# Tuning an antibody Fv against a Haloarcula transcriptional regulator

The target, a Haloarcula transcriptional regulator or one domain of it: MSGVDVWQRVLRSLEHPVRRRLLVALLDHNPQSEVVAIPDDVREGRVDPETLQVELEHVHLPLLRSHGYIAWDEGRGQVTTGPSFEEIRPVLELFEGHRDDIPDGWR

The starting Fv: VH: QVQLQQSGAELMKPGASVKISCKATGYTLTDHDMAWVKQRPGHGLEWIGEIILKYNYINYNEKFKGKATFTADTSSNTAYMQLSSLTSEDSAVYYCARIQGGEIAMDYWGQGTTLTVSS VL: DIQMTQTTSSLSASLGDRVTISCRASQDIAELLNWYQQKPDGTVKLLIYYTDELESGVPSRFSGSGSGTDYSLTISNLEQEDIATYFCQQFYGMIFTFGGGTKLEIK

This is the structural model for those sequences.
Amino acid sequence: MSGVDVWQRVLRSLEHPVRRRLLVALLDHNPQSEVVAIPDDVREGRVDPETLQVELEHVHLPLLRSHGYIAWDEGRGQVTTGPSFEEIRPVLELFEGHRDDIPDGWR
Amino acid sequence: QVQLQQSGAELMKPGASVKISCKATGYTLTDHDMAWVKQRPGHGLEWIGEIILKYNYINYNEKFKGKATFTADTSSNTAYMQLSSLTSEDSAVYYCARIQGGEIAMDYWGQGTTLTVSS
Amino acid sequence: DIQMTQTTSSLSASLGDRVTISCRASQDIAELLNWYQQKPDGTVKLLIYYTDELESGVPSRFSGSGSGTDYSLTISNLEQEDIATYFCQQFYGMIFTFGGGTKLEIK
Repeated sequence: MSGVDVWQRVLRSLEHPVRRRLLVALLDHNPQSEVVAIPDDVREGRVDPETLQVELEHVHLPLLRSHGYIAWDEGRGQVTTGPSFEEIRPVLELFEGHRDDIPDGWR
Repeated sequence: QVQLQQSGAELMKPGASVKISCKATGYTLTDHDMAWVKQRPGHGLEWIGEIILKYNYINYNEKFKGKATFTADTSSNTAYMQLSSLTSEDSAVYYCARIQGGEIAMDYWGQGTTLTVSS
Repeated sequence: DIQMTQTTSSLSASLGDRVTISCRASQDIAELLNWYQQKPDGTVKLLIYYTDELESGVPSRFSGSGSGTDYSLTISNLEQEDIATYFCQQFYGMIFTFGGGTKLEIK
């Protein structure tokens, strides 16, 4: 995370709806043993599972791991909070608590 | 110790097909994704694509769709890449590489397989 | 596609020198960048992943840095065994792309 502004890390992470869904799913149980199972727990609508899995592995999980927000167990298809998740948690909680005040599609 | 052993050099004619093998030792093939990379002088390294072995999902570089086909045989712990309709542009060294889970880095590479396509 | 440019294709340096190899991305790649070493016999090894994380077994004289579009690999105290071609590789997009390589020679 060195060399990159906190807001840049947060905004990059929240830019995509799949990343927002993943991070919100993790919100309830930091640093608990509860896990998010991919792709199913972040899937929305009729998205093709193969396409979603490729996008998760190539785009979303690497970016979130790079910022320390997640840890990824590829073998089990599971994602947990990372060592820096507490950096983004207050922002996630703010948006979750004020959903009536922000545009639709937050998650 | 993790090792990727590729099949030997190939001399092929235009229009033919070739299948390059990549045998993994030191780990179970399905625990990691496998990438394939092409290297030609003057064209550097090109990523051909990957196979997500746990699910048998494939992500091809668009440039190589229809050219390359990835398969694997879990019983022999071996990944394969088939190249079809060979032309002189396919002459290159081809590598398989294991993708380190979660890190998206090619942490172990095969020794390379030289393919020469000549008339 | 995200283009990776290593403008220096060949570099000569003396034993013990500090050498810096540059890599530029055609767009912001969020520090999702790896470095590889290819020895003259064709052997390829991962050196650095996620811009600055050193792979196990790689000597500490190797280091990486950068953000956004600009990245570098630094070799301090150059040794004979460091004769190789060095490639950067981005993993931000759906396909991986490599720089053209920088061949390092001892003068």

The site is mostly helical, running from target Glu50 to His67, with Arg12, Trp72 and Glu74 alongside. HC and LC mark the antibody's heavy and light chains, each numbered sequentially; residues without a prefix belong to the target. All structures are predicted, and every outcome comes from scoring those models, with nothing measured. Each variant is compared with the parent, the best design so far.

## CDR-H2 and CDR-L3

The first variant combines HC Ile52Thr, HC Tyr57Trp and LC Tyr49Val. HC Ile52 packs against Val54 and Glu57, HC Tyr57 against Glu50 and Gln53, and LC Tyr49 grazes Arg65. It scores far below the parent, with no reliable pose. Disturbed packing along the helix is plausible, but no single replacement can be blamed.

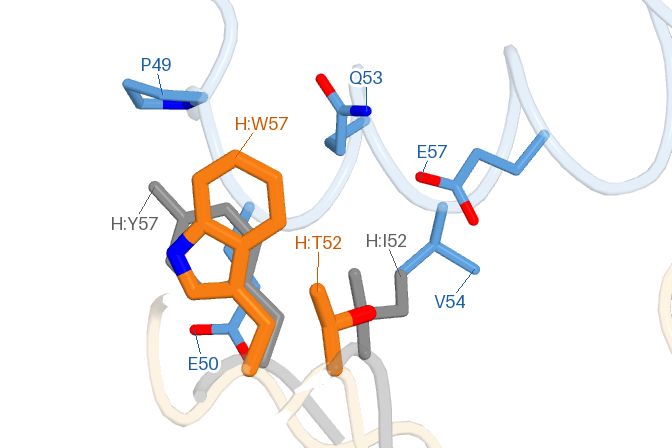
HC Tyr57Trp and HC Ile52Thr overlaid on the parent's pose near Glu50, Gln53, Val54 and Glu57, with old side chains gray, new ones orange and target residues blue. Each close-up shows one of several predicted models, with close polar atoms joined by dashes; the text counts only contacts that most of the models share.

LC Gly93Asn adds a side chain where glycine only brushes His58. This ranks higher and becomes the parent. LC Asn93 itself hardly reaches Val59, but HC Tyr55 gains hydrogen bonds to Gln53 and Glu57, and HC Asp33 no longer sits close to the like charges of Glu57 and Glu74. The benefit may come indirectly, through a shifted fit.

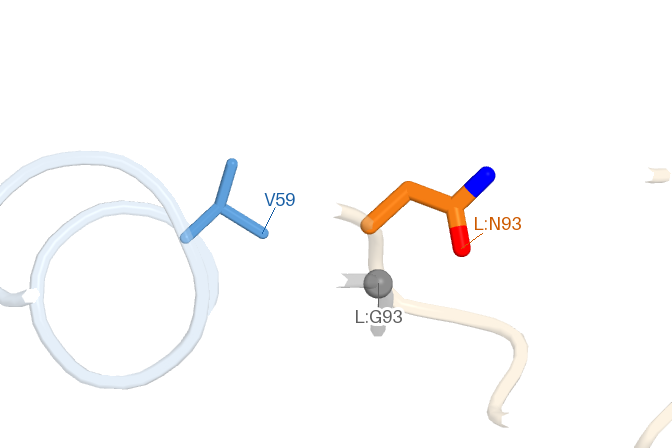
LC Gly93Asn beside Val59.

Next come HC Tyr55Lys, LC Tyr92Lys and LC Asn93Asp. Besides HC Tyr55's new bonds, this puts at stake LC Tyr92's hydrogen bond to Glu15 and packing on Leu63, and LC Asn93's faint contact. The set is computed to be unfavorable. HC Lys55 forms a salt bridge with Glu57, LC Lys92 keeps Leu63, and LC Asp93 stays peripheral. Perhaps the added ion pair cannot repay the lost tyrosine hydrogen bonds.

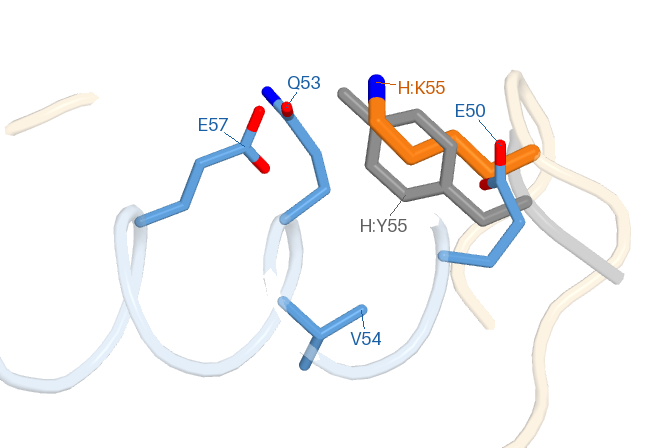
HC Tyr55Lys with Glu50, Gln53, Val54 and Glu57.

LC Tyr92Leu changes only the residue that touches both Glu15 and Leu63. The variant is far inferior by the score and cannot be placed confidently. Leucine is hydrophobic but shorter and has no hydroxyl, which suggests that tyrosine's reach and polar tip matter.

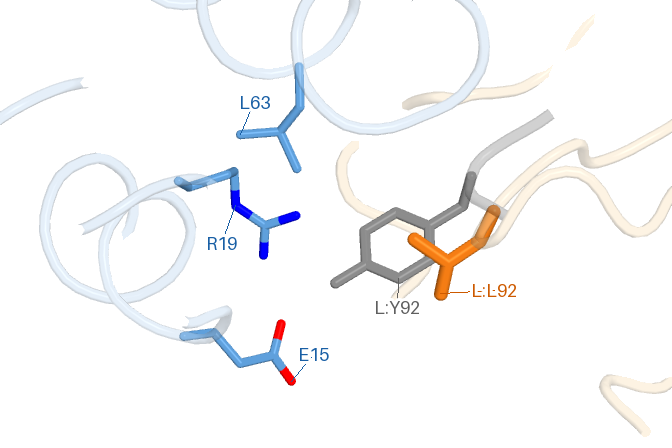
LC Tyr92Leu overlaid on the parent's pose near Glu15, Arg19 and Leu63.

HC Ile52Leu, HC Tyr55Trp and LC Leu32Pro replace residues touching Val54, the Gln53/Glu57 pair and Leu63, respectively. Together they rank much lower, and the pose is uncertain. Tryptophan lacks the hydroxyl and proline constrains the backbone, so either could contribute.

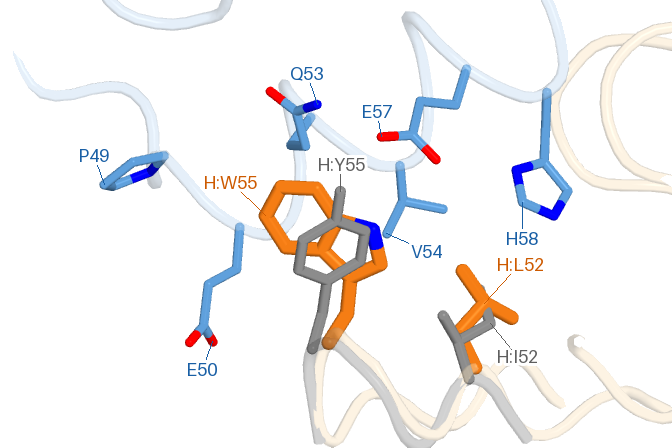
HC Tyr55Trp and HC Ile52Leu overlaid on the parent's pose near Gln53, Val54, Glu57 and His58.

LC Phe91Glu alters a ring in marginal contact with His58 and Pro62. It is predicted to destabilize the complex severely, leaving no trustworthy pose. Such light contacts do not explain this; the ring may support neighboring loops, or the charge may be poorly solvated there.

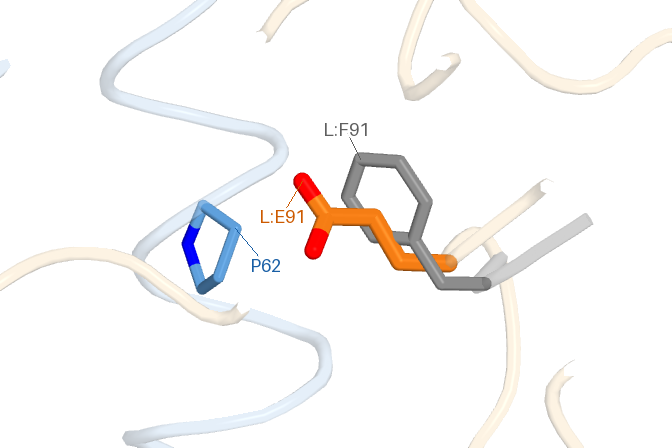
LC Phe91Glu beside Pro62.

## The light chain around Arg12 and Pro62

HC Tyr57Leu, LC Tyr50Met and LC Asn93Phe arrive together. In the parent, HC Tyr57 rests on Thr51 and Val54, LC Tyr50 on Pro62 and Ser66, and LC Asn93 skims Val59. The result scores far below it, without a dependable binding mode. Lost ring packing and added bulk are both possible causes.

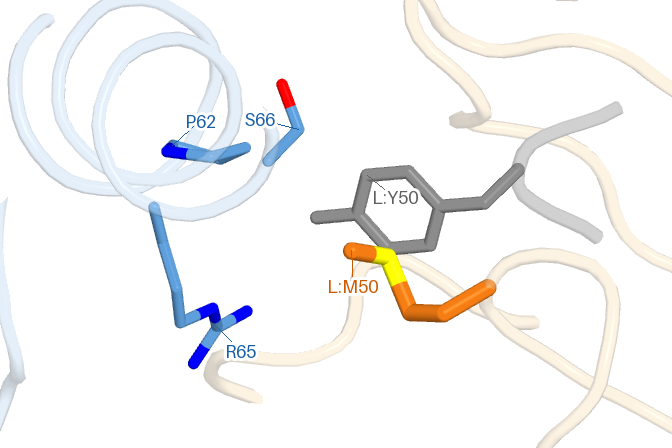
LC Tyr50Met with Pro62, Arg65 and Ser66.

LC Asp28Leu, LC Leu32Gly and LC Tyr92Pro replace a salt-bridge partner of Arg12, a contact with Leu63, and the tyrosine spanning Glu15 and Leu63. This variant is computed to be highly unfavorable, and its pose is unresolved. Losing LC Tyr92 might suffice, given the leucine result.

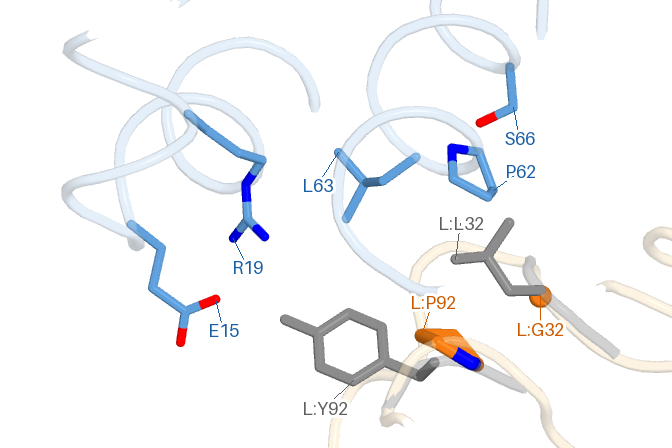
LC Tyr92Pro and LC Leu32Gly overlaid on the parent's pose near Glu15, Pro62 and Leu63.

LC Glu31Thr, LC Leu32Val and LC Tyr50Val shorten side chains that meet Arg12 through a salt bridge, Leu63, and Pro62 with Ser66, in that order. The trio ranks far lower, with no credible pose. Three β-branched residues may simply fall short of the surface.

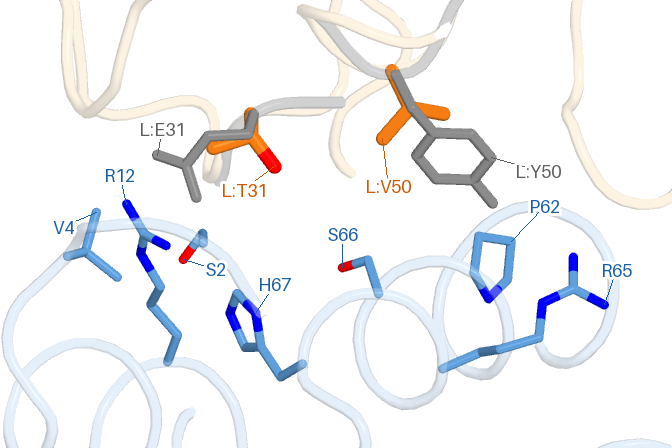
LC Tyr50Val and LC Glu31Thr overlaid on the parent's pose near Arg12, Pro62 and Ser66.

LC Ala30Asp puts a carboxylate where alanine lies against Arg12 and Leu63. It scores level with the parent and is not kept. The aspartate gains a salt bridge to Arg12, a hydrogen bond to His67 and a backbone hydrogen bond to Ser66. However, LC Glu31 loses Arg12, and HC hydrogen bonds to His58 and Gln53 disappear, so gains and losses may cancel.

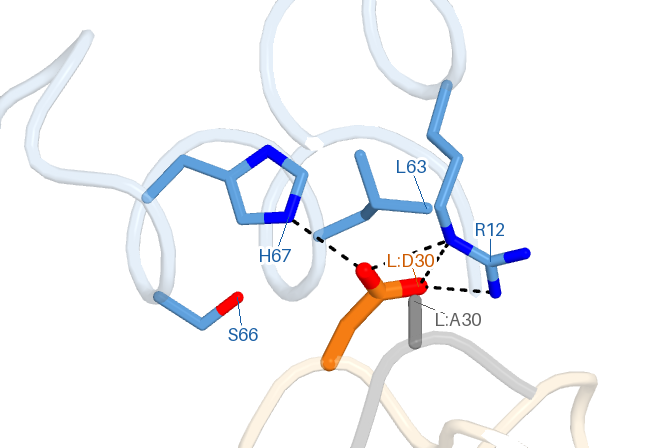
LC Ala30Asp with Arg12, Leu63, Ser66 and His67.

LC Tyr50Met now appears alone, replacing the ring on Pro62 and Ser66. The ranking is essentially unchanged, and the parent stays. Methionine makes only glancing contact with both residues, so this packing seems dispensable. The earlier triple's drop probably involved its other replacements.

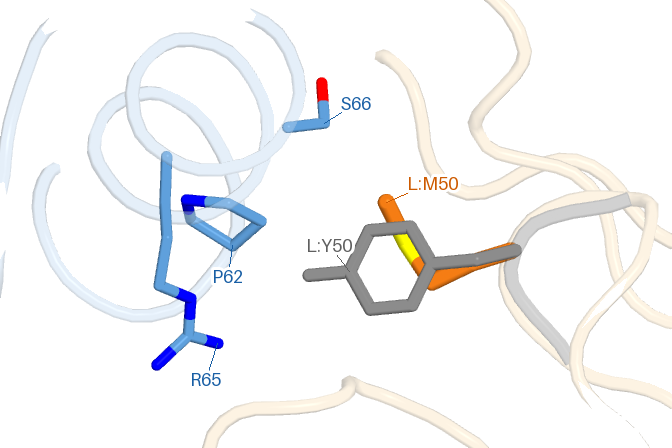
LC Tyr50Met alone, near Pro62, Arg65 and Ser66.

## CDR-H3 and the other contact loops

HC Gln100Thr and HC Gly102Gln join LC Ala30Asp. HC Gln100 has no consistent target contact, HC Gly102's backbone hydrogen-bonds to Arg65, and LC Ala30 touches Arg12 and Leu63. The combination is superior by the score and becomes the parent.

HC Gln102 packs on Trp72 and hydrogen-bonds to that residue's backbone, while its own backbone bonds to Glu74. HC Thr100 still has no steady partner. LC Asp30 repeats its polar contacts and also packs on His67, and HC Lys54 gains a salt bridge to Glu57. Since LC Ala30Asp alone was neutral, the CDR-H3 pair probably contributes, though their shares cannot be separated.

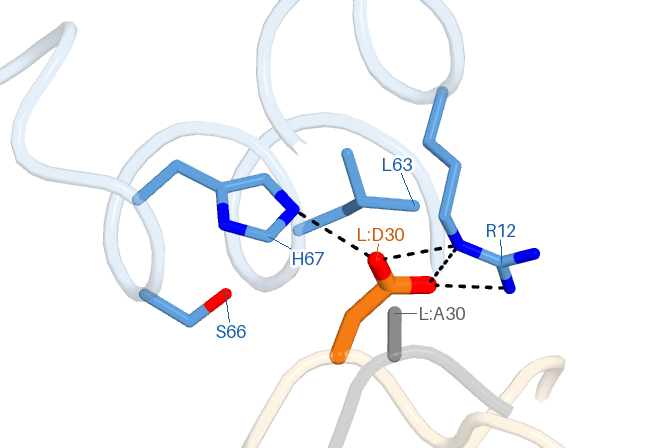
LC Ala30Asp in this combination, with Arg12, Leu63, Ser66 and His67.

HC Tyr55Asn, LC Phe91Tyr and LC Asn93Arg follow. HC Tyr55 now covers Glu50, Gln53, Val54 and Glu57, hydrogen-bonding to the last, while the LC residues lightly touch Pro62 and Val59. The variant is far inferior by the score and has no convincing pose. Asparagine is likely too small to replace the ring, although the LC replacements may also hurt.

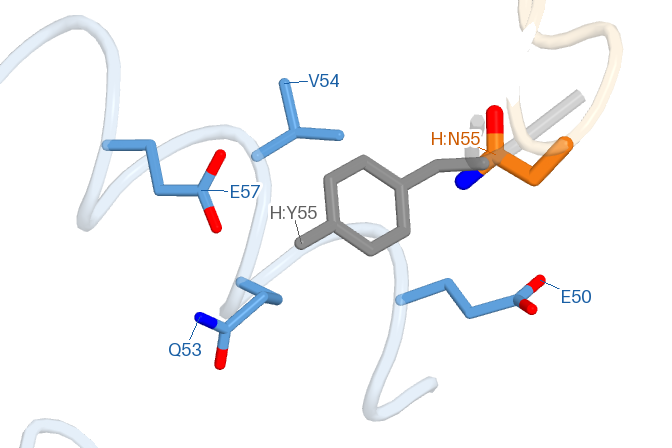
HC Tyr55Asn overlaid on the parent's pose near Glu50, Gln53, Val54 and Glu57.

LC Glu31Gln neutralizes a residue that by now only grazes Ser66. It ranks lower. Glutamine brushes Met1 and Ser66, while the HC Lys54–Glu57 salt bridge and LC Asp30's packing on His67 are lost. Any effect appears to be indirect.

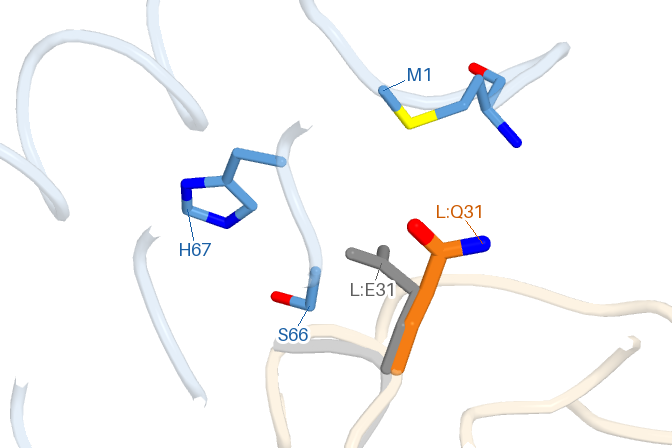
LC Glu31Gln with Met1, Ser66 and His67.

HC Tyr55Asn returns with LC Leu32Ile and LC Tyr50Asn. Beyond HC Tyr55's broad footprint, this affects LC Leu32 on Pro62 and Leu63, and LC Tyr50 on Pro62, Arg65 and Ser66. A large destabilization of the complex is predicted, with no settled pose. Both HC Tyr55Asn variants fare badly, which implicates that replacement without isolating it.

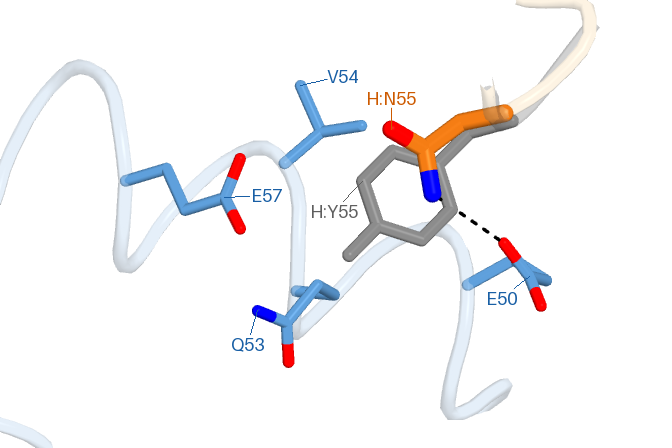
HC Tyr55Asn in this combination, with Glu50, Gln53, Val54 and Glu57.

LC Glu31Gly removes the side chain at that same light contact with Ser66. It scores above the parent and is kept. Glycine still just touches Ser66, and HC Gln102 loses its hydrogen bond to Trp72, so contacts do not explain the gain. Because glutamine ranked lower, extra room or backbone freedom beside LC Asp30 is a likelier reason than charge removal.

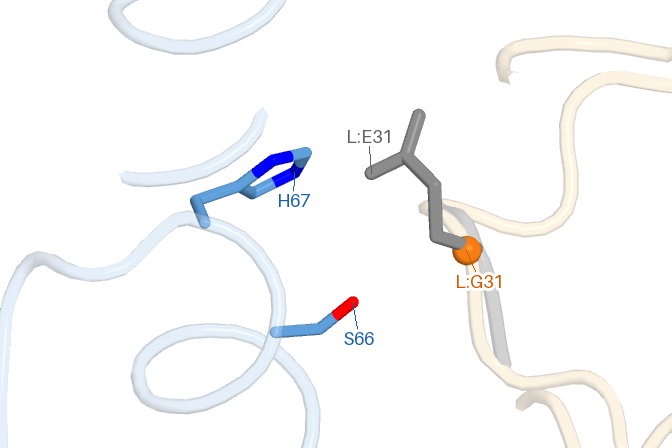
LC Glu31Gly with Ser66 and His67.

## The whole interface

The best design carries HC Gln100Thr, HC Gly102Gln, LC Ala30Asp, LC Glu31Gly and LC Gly93Asn. It ranks far above the start, with a confidently predicted interface.

Its sequence: VH: QVQLQQSGAELMKPGASVKISCKATGYTLTDHDMAWVKQRPGHGLEWIGEIILKYNYINYNEKFKGKATFTADTSSNTAYMQLSSLTSEDSAVYYCARITGQEIAMDYWGQGTTLTVSS VL: DIQMTQTTSSLSASLGDRVTISCRASQDIDGLLNWYQQKPDGTVKLLIYYTDELESGVPSRFSGSGSGTDYSLTISNLEQEDIATYFCQQFYNMIFTFGGGTKLEIK

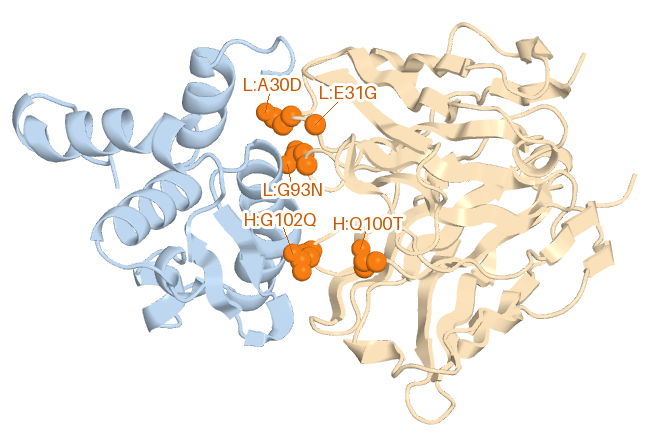
The final complex, with the target pale blue, the binder pale orange and side chains that differ from the start as orange spheres.

The predictions favor tyrosine at HC 55, lying along the Glu50–Glu57 helix, and at LC 92, where it can reach Glu15 and Leu63. They also favor keeping LC Phe91 and using asparagine at LC 93. In the final model, LC Asp28 and LC Asp30 pair with Arg12, LC Glu53 with Arg65, and HC Lys54 with Glu57. LC Leu32 and LC Met94 cover the hydrophobic patch around Val59, Pro62 and Leu63, while HC Gln102 reaches Trp72 and Glu74, though none of these was changed alone to that residue with a gain.

With aspartate at LC 30, glycine is preferred at LC 31, and LC 50 tolerated methionine in an earlier parent. The models argue against glutamate at LC 91, leucine at LC 92, glutamine at LC 31, and reshaping several packing residues at once. An added salt bridge does not by itself guarantee better predicted binding.